A tyrosine set in a beta strand, with hydrophobic side chains on one side and a lysine on the other, marks this site on TnpB, an accessory protein of bacterial IS66 family insertion sequences.

Target sequence: MSFLPSKTRVFLCLAHTDMRKSFDKLAALVAEVMKCDPLSKDLFVFRNRAEDRMKILFWDRSGFCLYYKRLEKGRFSFPTVTSADGVEIDHAELLLILEGIELDGAKRARRFTLPKP

Starting design, a 92-residue minibinder: GEEREREEDREYMEYLRREIDDMREKAEIALRFLKGRVSKEDWRLIRRRYNDMIEQLEFAERAGGSANPFYVAFLLNKADFNLIMRYVKRYQ

The two are predicted to dock like this:
Amino acid sequence: MSFLPSKTRVFLCLAHTDMRKSFDKLAALVAEVMKCDPLSKDLFVFRNRAEDRMKILFWDRSGFCLYYKRLEKGRFSFPTVTSADGVEIDHAELLLILEGIELDGAKRARRFTLPKP
Amino acid sequence: GEEREREEDREYMEYLRREIDDMREKAEIALRFLKGRVSKEDWRLIRRRYNDMIEQLEFAERAGGSANPFYVAFLLNKADFNLIMRYVKRYQ
């Protein structure tokens, strides 16, 4: 993943999300559930209950953009975190999630460390 | 200020476009190599991932010339590219 540094932060919505939600409803989840600013230009990542569909929402200059990805094999494996609605991850972690490679629970927990208070 | 930030953004976009184009060219070569070597099911998956790479760039081009759509397209392309290249490694 290392090329030019990106200033963009990546946040996962850990709760499963209905993929029928579009721009306004996903932005509301960012603001109200994740407690993040949907206009911050950060990437906000959502997946469905089956974990085989993902949306990435972000604000870009004058509007929201929404990317959609479906896996034919594998699942989008998010970290197991019991005390948060969302978590910041790095770009390498996002790439692994996008590839649909399943990691065991111990490896996932170790790789997706939450920021300490 | 704002003019410098816009220029840096444009430069980053051009860099990302070149990286995406490079991955697409290499993926096309990989597809020609894999044709006839992988199962029919795997071939459909690989072809779909390559088509996704093209669609993601086209979306970023239409999104109005800022860096974030290209950056997301780059990440999605990288994921699909890595999948295709794992198949190549099996047959080298």

Every structure and binding effect here came from a prediction model and is at best an informed guess, since nothing was measured.

The starting design laid its third helix across the target's L43, F58, Y67 and L98. Its first helix lay by the target's N-terminus, and its second approached the charged stretch from K69 to K73. Mutations always refer to the binder, and each candidate was made from the running best and compared with it.

## Candidate 1: N68->I

N68, in the binder's third helix, hydrogen-bonded to the target's T8 and K41 backbone and rested on F58. N68->I was predicted to leave the binder holding the target more tightly, and it became the running best. Isoleucine gave up the hydrogen bonds and packed against the target's F3, K41 and F58. A branched hydrocarbon probably suited these aromatic neighbours better than an amide, which is costly to strip of water.

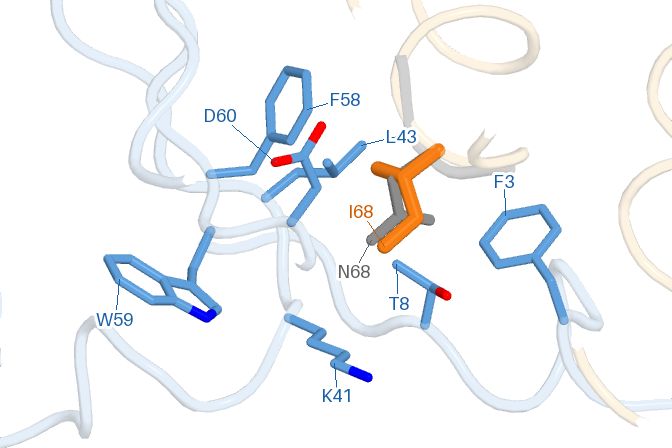
N68->I near the target's F3, T8, K41 and F58, with the old side chain gray, the new one orange and target residues blue. The close-ups each come from a single predicted structure, whose polar contacts are dashed; a bond that most other predictions lack is treated as absent in the text.

## Candidate 2: F70->K

F70, also in the third helix, had no lasting contact with the target. Introduced into the running best, F70->K produced no net change in predicted binding and was not kept. The lysine found no partner either, suggesting that this position lay outside the interface.

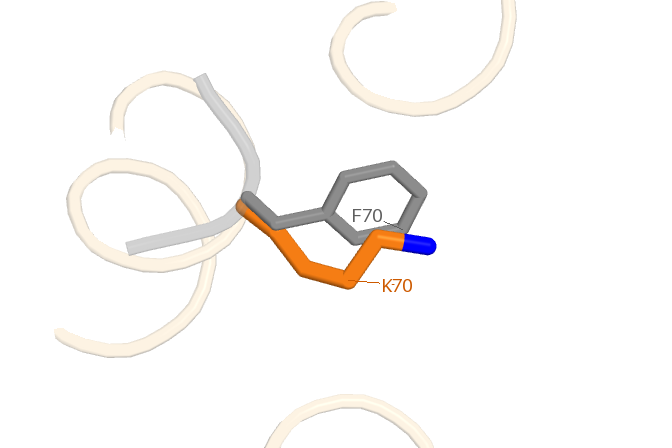
F70->K, with no target residue near enough to be drawn.

## Candidate 3: L16->G

L16, in the first helix, made no consistent contact with the target. L16->G destabilized the modelled complex and was dropped. Glycine only grazed the target's F3, and the binder shifted its pose. Glycine favors helices poorly, so the cost may have come from loosening the binder's own structure.

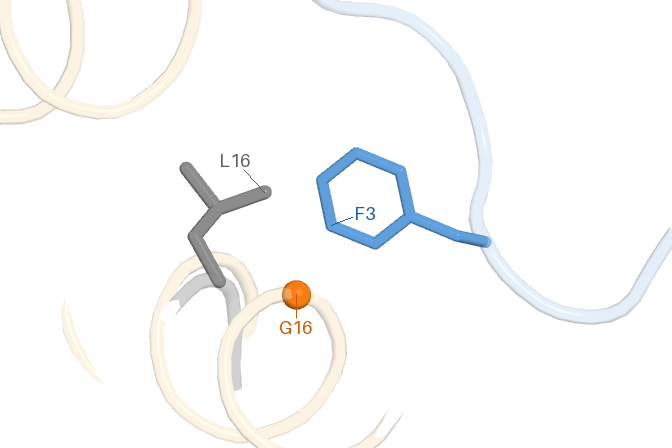
L16->G beside the target's F3.

## Candidate 4: Y12->N

Y12, in the first helix, lay against the target's F3 and P5. The Y12->N variant was predicted to engage the target less strongly than the running best did. Asparagine lost that packing and merely brushed the target's L4. A short polar side chain probably could not replace a broad ring against phenylalanine and proline.

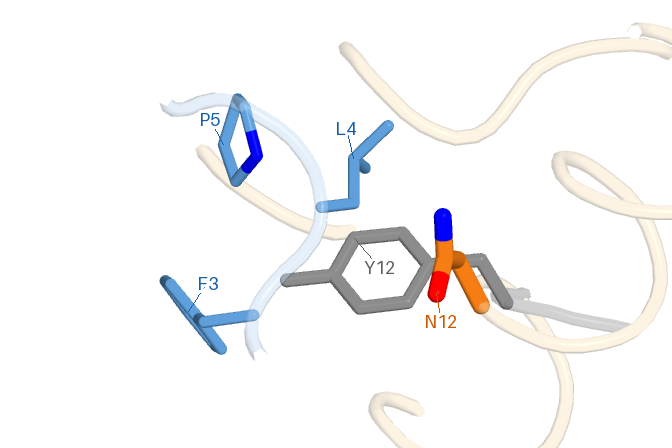
Y12->N with the target's F3, L4 and P5.

## Candidate 5: E8->I and Y12->W

In the first helix, E8 touched the target's M1 and hydrogen-bonded to its backbone, while Y12 rested on F3 and P5. Together, E8->I and Y12->W left predicted binding about as tight as before, and neither was kept. I8 scarcely reached the target's F3. W12 retained F3 and P5 and extended to P115, K116 and P117. A larger ring seemed acceptable, although the mutations could have offset each other.

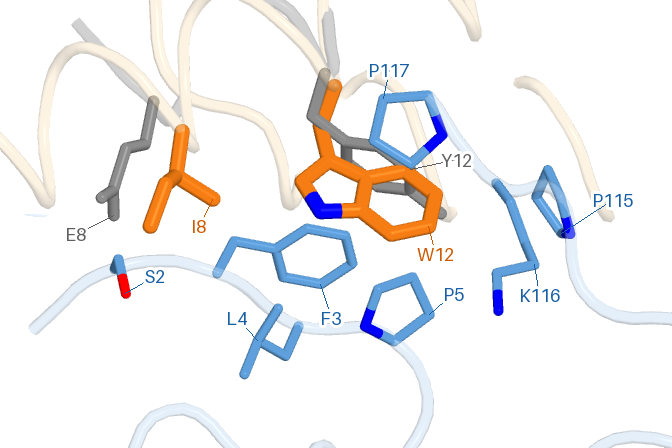
Y12->W and E8->I with the target's F3, P5 and P115 to P117.

## Candidate 6: N82->R

N82, in the third helix, lay against the target's E99 and hydrogen-bonded to it. Introducing N82->R produced a loss in predicted binding, so asparagine stayed. Arginine kept the packing and formed a salt bridge with E99, so the contacts did not explain the loss. An exposed ion pair may not have repaid the cost of ordering a long side chain.

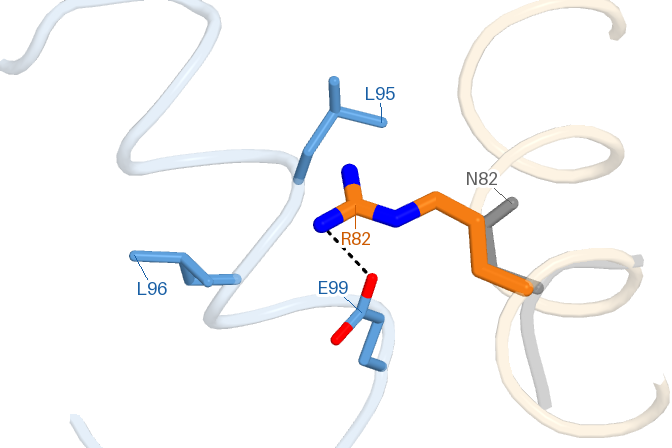
N82->R with the target's L95, L96 and E99.

## Candidate 7: E8->R and D80->E

The binder's E8 contacted the target's M1, and D80, in the third helix, formed a salt bridge with the target's K69. The combination of E8->R and D80->E greatly destabilized the modelled complex and was set aside. R8 sat near the like charge of the target's K7, while E80 kept the bridge. Elsewhere, the binder's Y12 lost the target's P5, and its D42 lost a bridge to K73. Repulsion at position 8 or the longer acid at 80 could have contributed, but neither was tested alone.

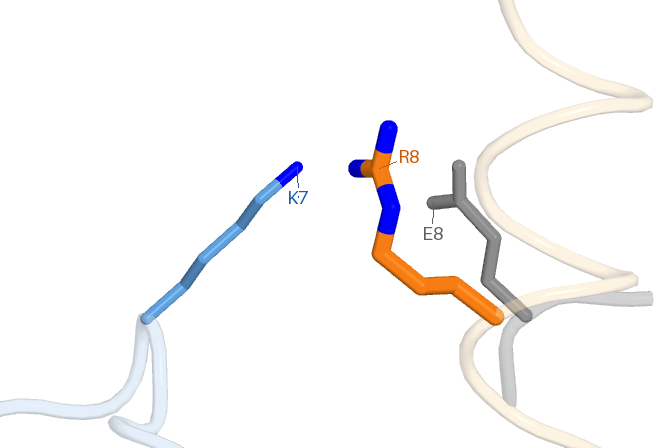
E8->R near the target's K7, with the old binder laid onto the new pose.

## Candidate 8: P69->A

The binder's P69, early in the third helix, packed against the target's F58 and D60 and made a backbone hydrogen bond to Y67. The P69->A variant was predicted to engage the target more strongly and became the running best, now carrying I68 and A69. Alanine kept F58 and the hydrogen bond, and the binder's S66 settled against the target's D60. Removing the rigid ring may have let this end of the helix seat more comfortably.

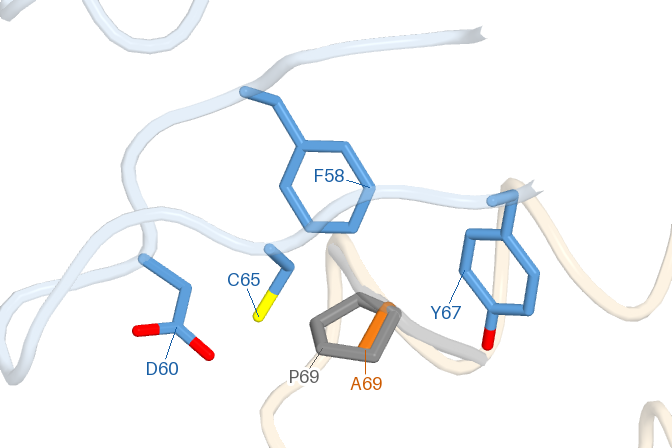
P69->A with the target's F58, D60, C65 and Y67.

## Candidate 9: Y12->R

In the new running best, the binder's Y12 touched the target's F3, P5 and P115 to P117, and hydrogen-bonded to the P115 backbone. Y12->R was predicted to loosen the binder's hold and was not kept. Arginine retained only F3, the pose moved, and the binder's E5 and E8 lost hydrogen bonds to the target's N-terminus. A flexible, charged chain was probably a poor substitute for a ring lying between the target's two ends.

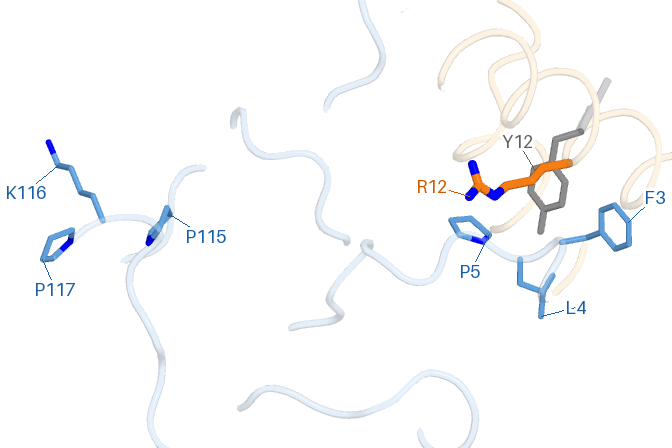
Y12->R with the target's F3, P5 and P115 to P117.

## Candidate 10: Y12->E

The same tyrosine, spanning both ends of the target, was next changed to an acid. Introduced into the running best, Y12->E reduced predicted binding and was dropped. Glutamate touched the target's L4 and P5 but lost F3 and the C-terminal tail. Since neutral, positive and negative polar residues had all fared worse, the missing ring was a likelier cause than any particular charge.

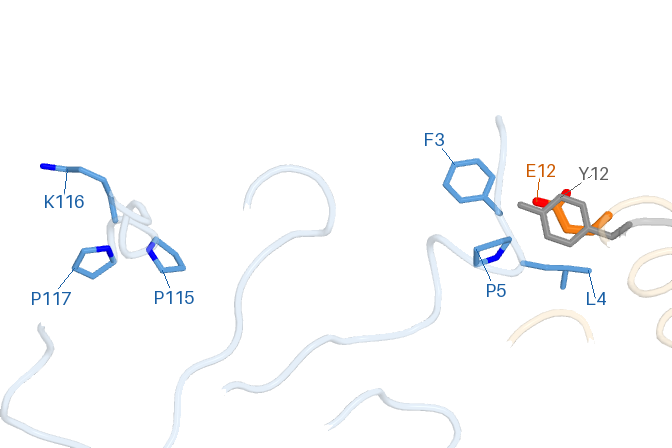
Y12->E with the target's F3, L4, P5 and P115 to P117.

## Candidate 11: Y12->F

The binder's Y12 offered both ring packing and a hydrogen bond to the target's P115 backbone. Y12->F left the modelled complex about as stable, and tyrosine stayed. Phenylalanine held the target's F3 and P5 without the tail contacts. This suggested that aromatic packing on the N-terminal segment mattered most and that the hydroxyl was dispensable.

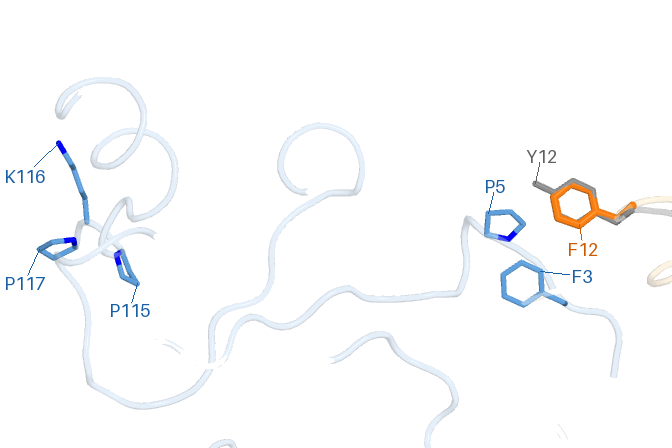
Y12->F with the target's F3, P5 and P115 to P117.

## Candidate 12: R49->F

R49, in the second helix, sat close to another positive charge, the target's K69. The R49->F variant was predicted to engage the target about as strongly as the running best and did not replace it. Phenylalanine removed the charge but found no stable contact. Any repulsion had probably been mild at this edge of the interface.

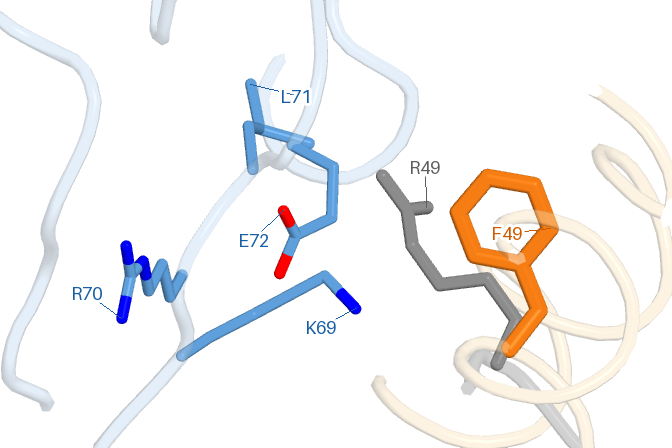
R49->F near the target's K69 to E72.

## Candidate 13: L76->Y and D80->Y

In the third helix, L76 packed against the target's Y67 and L98, and D80 paired with K69. L76->Y with D80->Y was predicted to leave the binder less tightly bound, and both were dropped. Y76 kept the leucine's partners and added the target's I56 and K69, while Y80 hardly met K69. The lost salt bridge may have outweighed the extra packing, though crowding at position 76 could not be excluded.

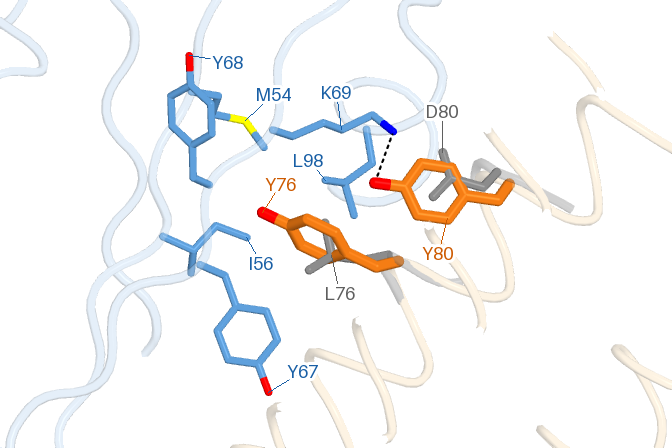
L76->Y and D80->Y with the target's I56, Y67, K69 and L98.

## Candidate 14: F59->Y

F59, in the second helix, leaned on the target's Y67. Introducing F59->Y produced no net change in predicted binding, so phenylalanine remained. Tyrosine packed against the target's L66 and Y67 and hydrogen-bonded to the L66 backbone. That bond may simply have replaced one with water.

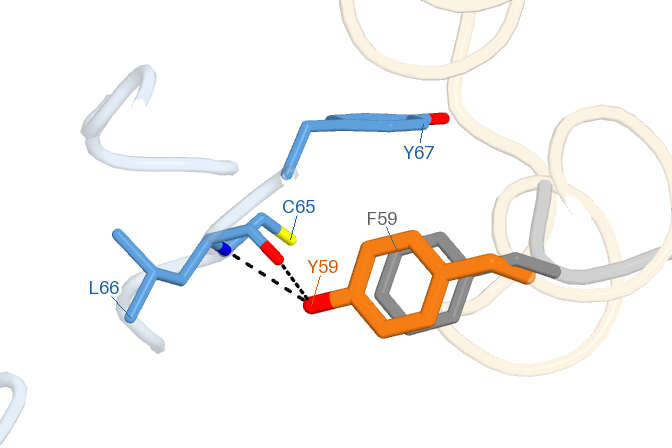
F59->Y with the target's C65, L66 and Y67.

## Candidate 15: F74->I

F74, in the third helix, packed against F112 and P115 in the target's tail. F74->I sharply destabilized the modelled complex and was discarded. Isoleucine made no lasting target contact, and the binder's E5 and E8 lost hydrogen bonds to the target's N-terminus. Hydrophobicity alone seemed insufficient, probably because meeting the tail took the reach and flat face of a ring.

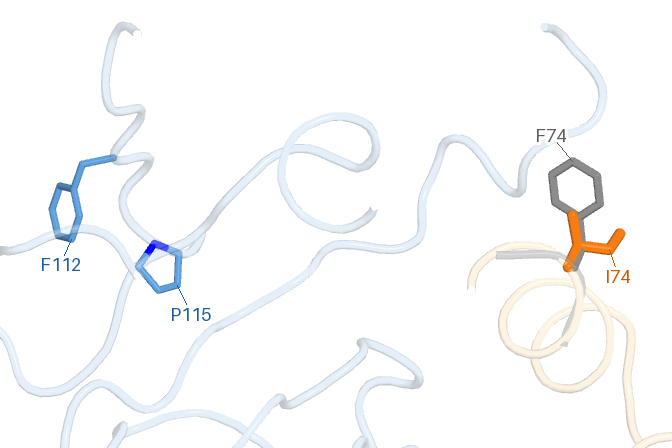
F74->I with the target's F112 and P115.

## Candidate 16: R48->Q and R49->S

In the second helix, R48 formed a salt bridge with the target's E72 but lay near R70, and R49 lay near K69. The variant with R48->Q and R49->S was predicted to engage the target about as strongly as the running best and was not kept. Q48 only skimmed E72, and S49 had no regular partner. Lost attraction and relieved repulsion may have cancelled, or both may have been weak.

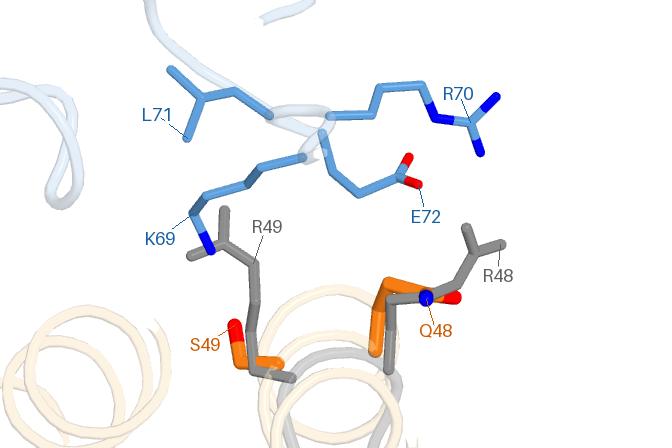
R48->Q and R49->S near the target's K69, R70 and E72.

## Candidate 17: E2->T and L83->A

Neither E2, in the first helix, nor L83, in the third, had a persistent target contact. E2->T with L83->A was predicted to tighten binding, and both entered the running best. The new residues also stayed clear of the target. Elsewhere, the binder's R44 bridged to the target's E72, L45 packed against K73, and R49 hydrogen-bonded to the E99 backbone. The second helix may have settled differently, but the R44 and L45 contacts had also appeared with R49->F without benefit. The cause remained uncertain, and neither mutation could be credited alone.

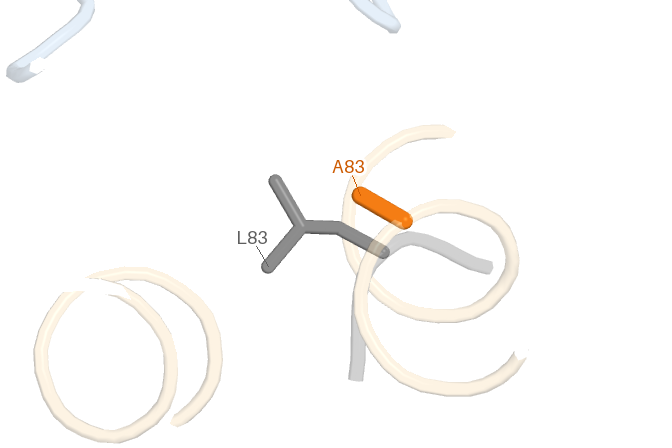
L83->A, with no target residue near enough to be drawn.

## Candidate 18: D80->K

The binder's D80 still formed its salt bridge with the target's K69. Introduced into the running best, D80->K produced a large loss in predicted binding and was rejected. Lysine put a positive charge beside K69, and the binder's R44 and L45 lost their contacts with the target's E72 and K73. Turning an attraction into a repulsion was the likely cause.

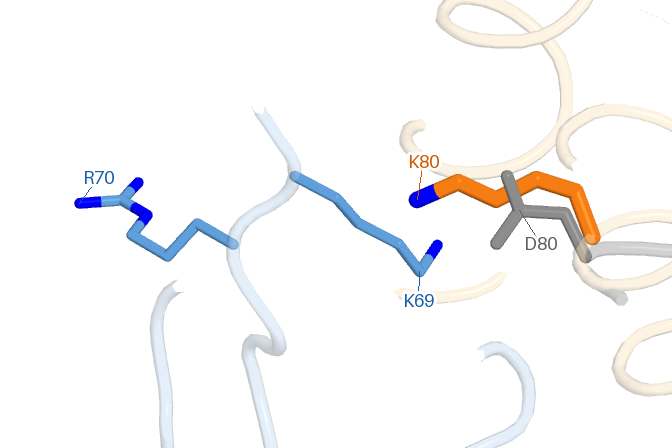
D80->K with the target's K69 and R70.

## Candidate 19: F59->I

The binder's F59 now rested on the target's L66 and Y67. F59->I left the modelled complex essentially as stable and was not adopted. Isoleucine kept Y67, while the binder's Y12 lost the target's P115 and K116. Since phenylalanine, tyrosine and isoleucine performed alike, some hydrophobic cover for Y67 appeared to be enough.

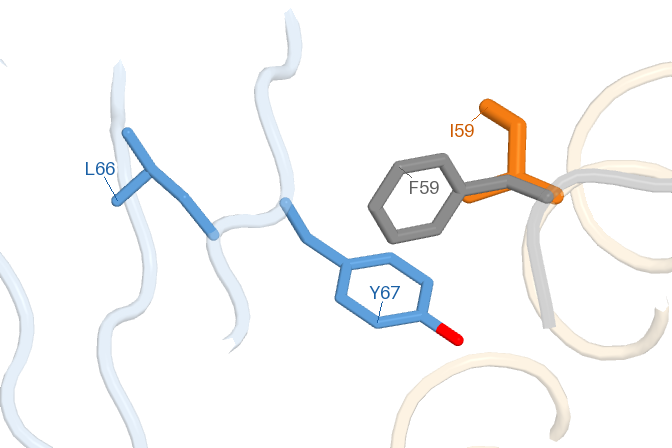
F59->I with the target's L66 and Y67.

## What the target wants

The best design was candidate 17, carrying E2->T, N68->I, P69->A and L83->A. It was predicted to bind far better than the starting design, with a confidently modelled interface.

Final sequence: GTEREREEDREYMEYLRREIDDMREKAEIALRFLKGRVSKEDWRLIRRRYNDMIEQLEFAERAGGSAIAFYVAFLLNKADFNAIMRYVKRYQ

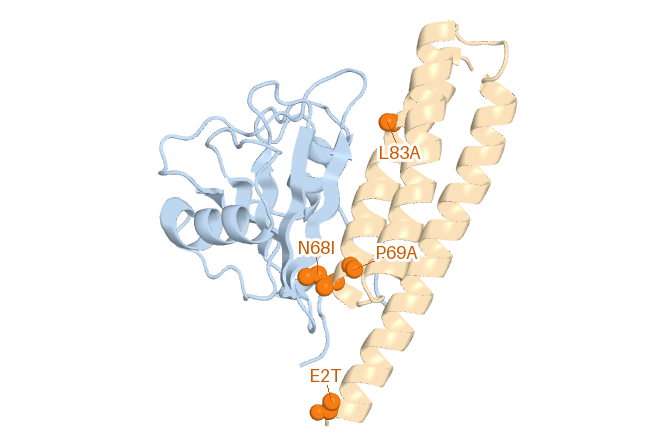
The final complex, with the target pale blue, the binder pale orange and side chains that differ from the start as orange spheres.

The predictions favored an interface carried by the binder's third helix. Isoleucine at 68 and a small alanine at 69 suited the patch around the target's F58. The binder's Y71, V72, L76 and A79 covered the surface running from F3 and H91 to Y67 and L98, although none of the four was tested alone.

They also favored aromatic rings at binder position 12, against the target's F3 and P5, and at 74, against F112 and P115. Among polar contacts, they preferred aspartate at 80 opposite the target's K69, and asparagine over arginine at 82 opposite E99. Binder positions 48, 49, 59 and 70 tolerated the replacements tried.

The changes to avoid, by these predictions, were polar replacements for the ring at 12, isoleucine at 74, glycine at 16 and a positive charge at 80, along with the pairs E8->R with D80->E and L76->Y with D80->Y. An added hydrogen bond or salt bridge did not by itself promise tighter predicted binding.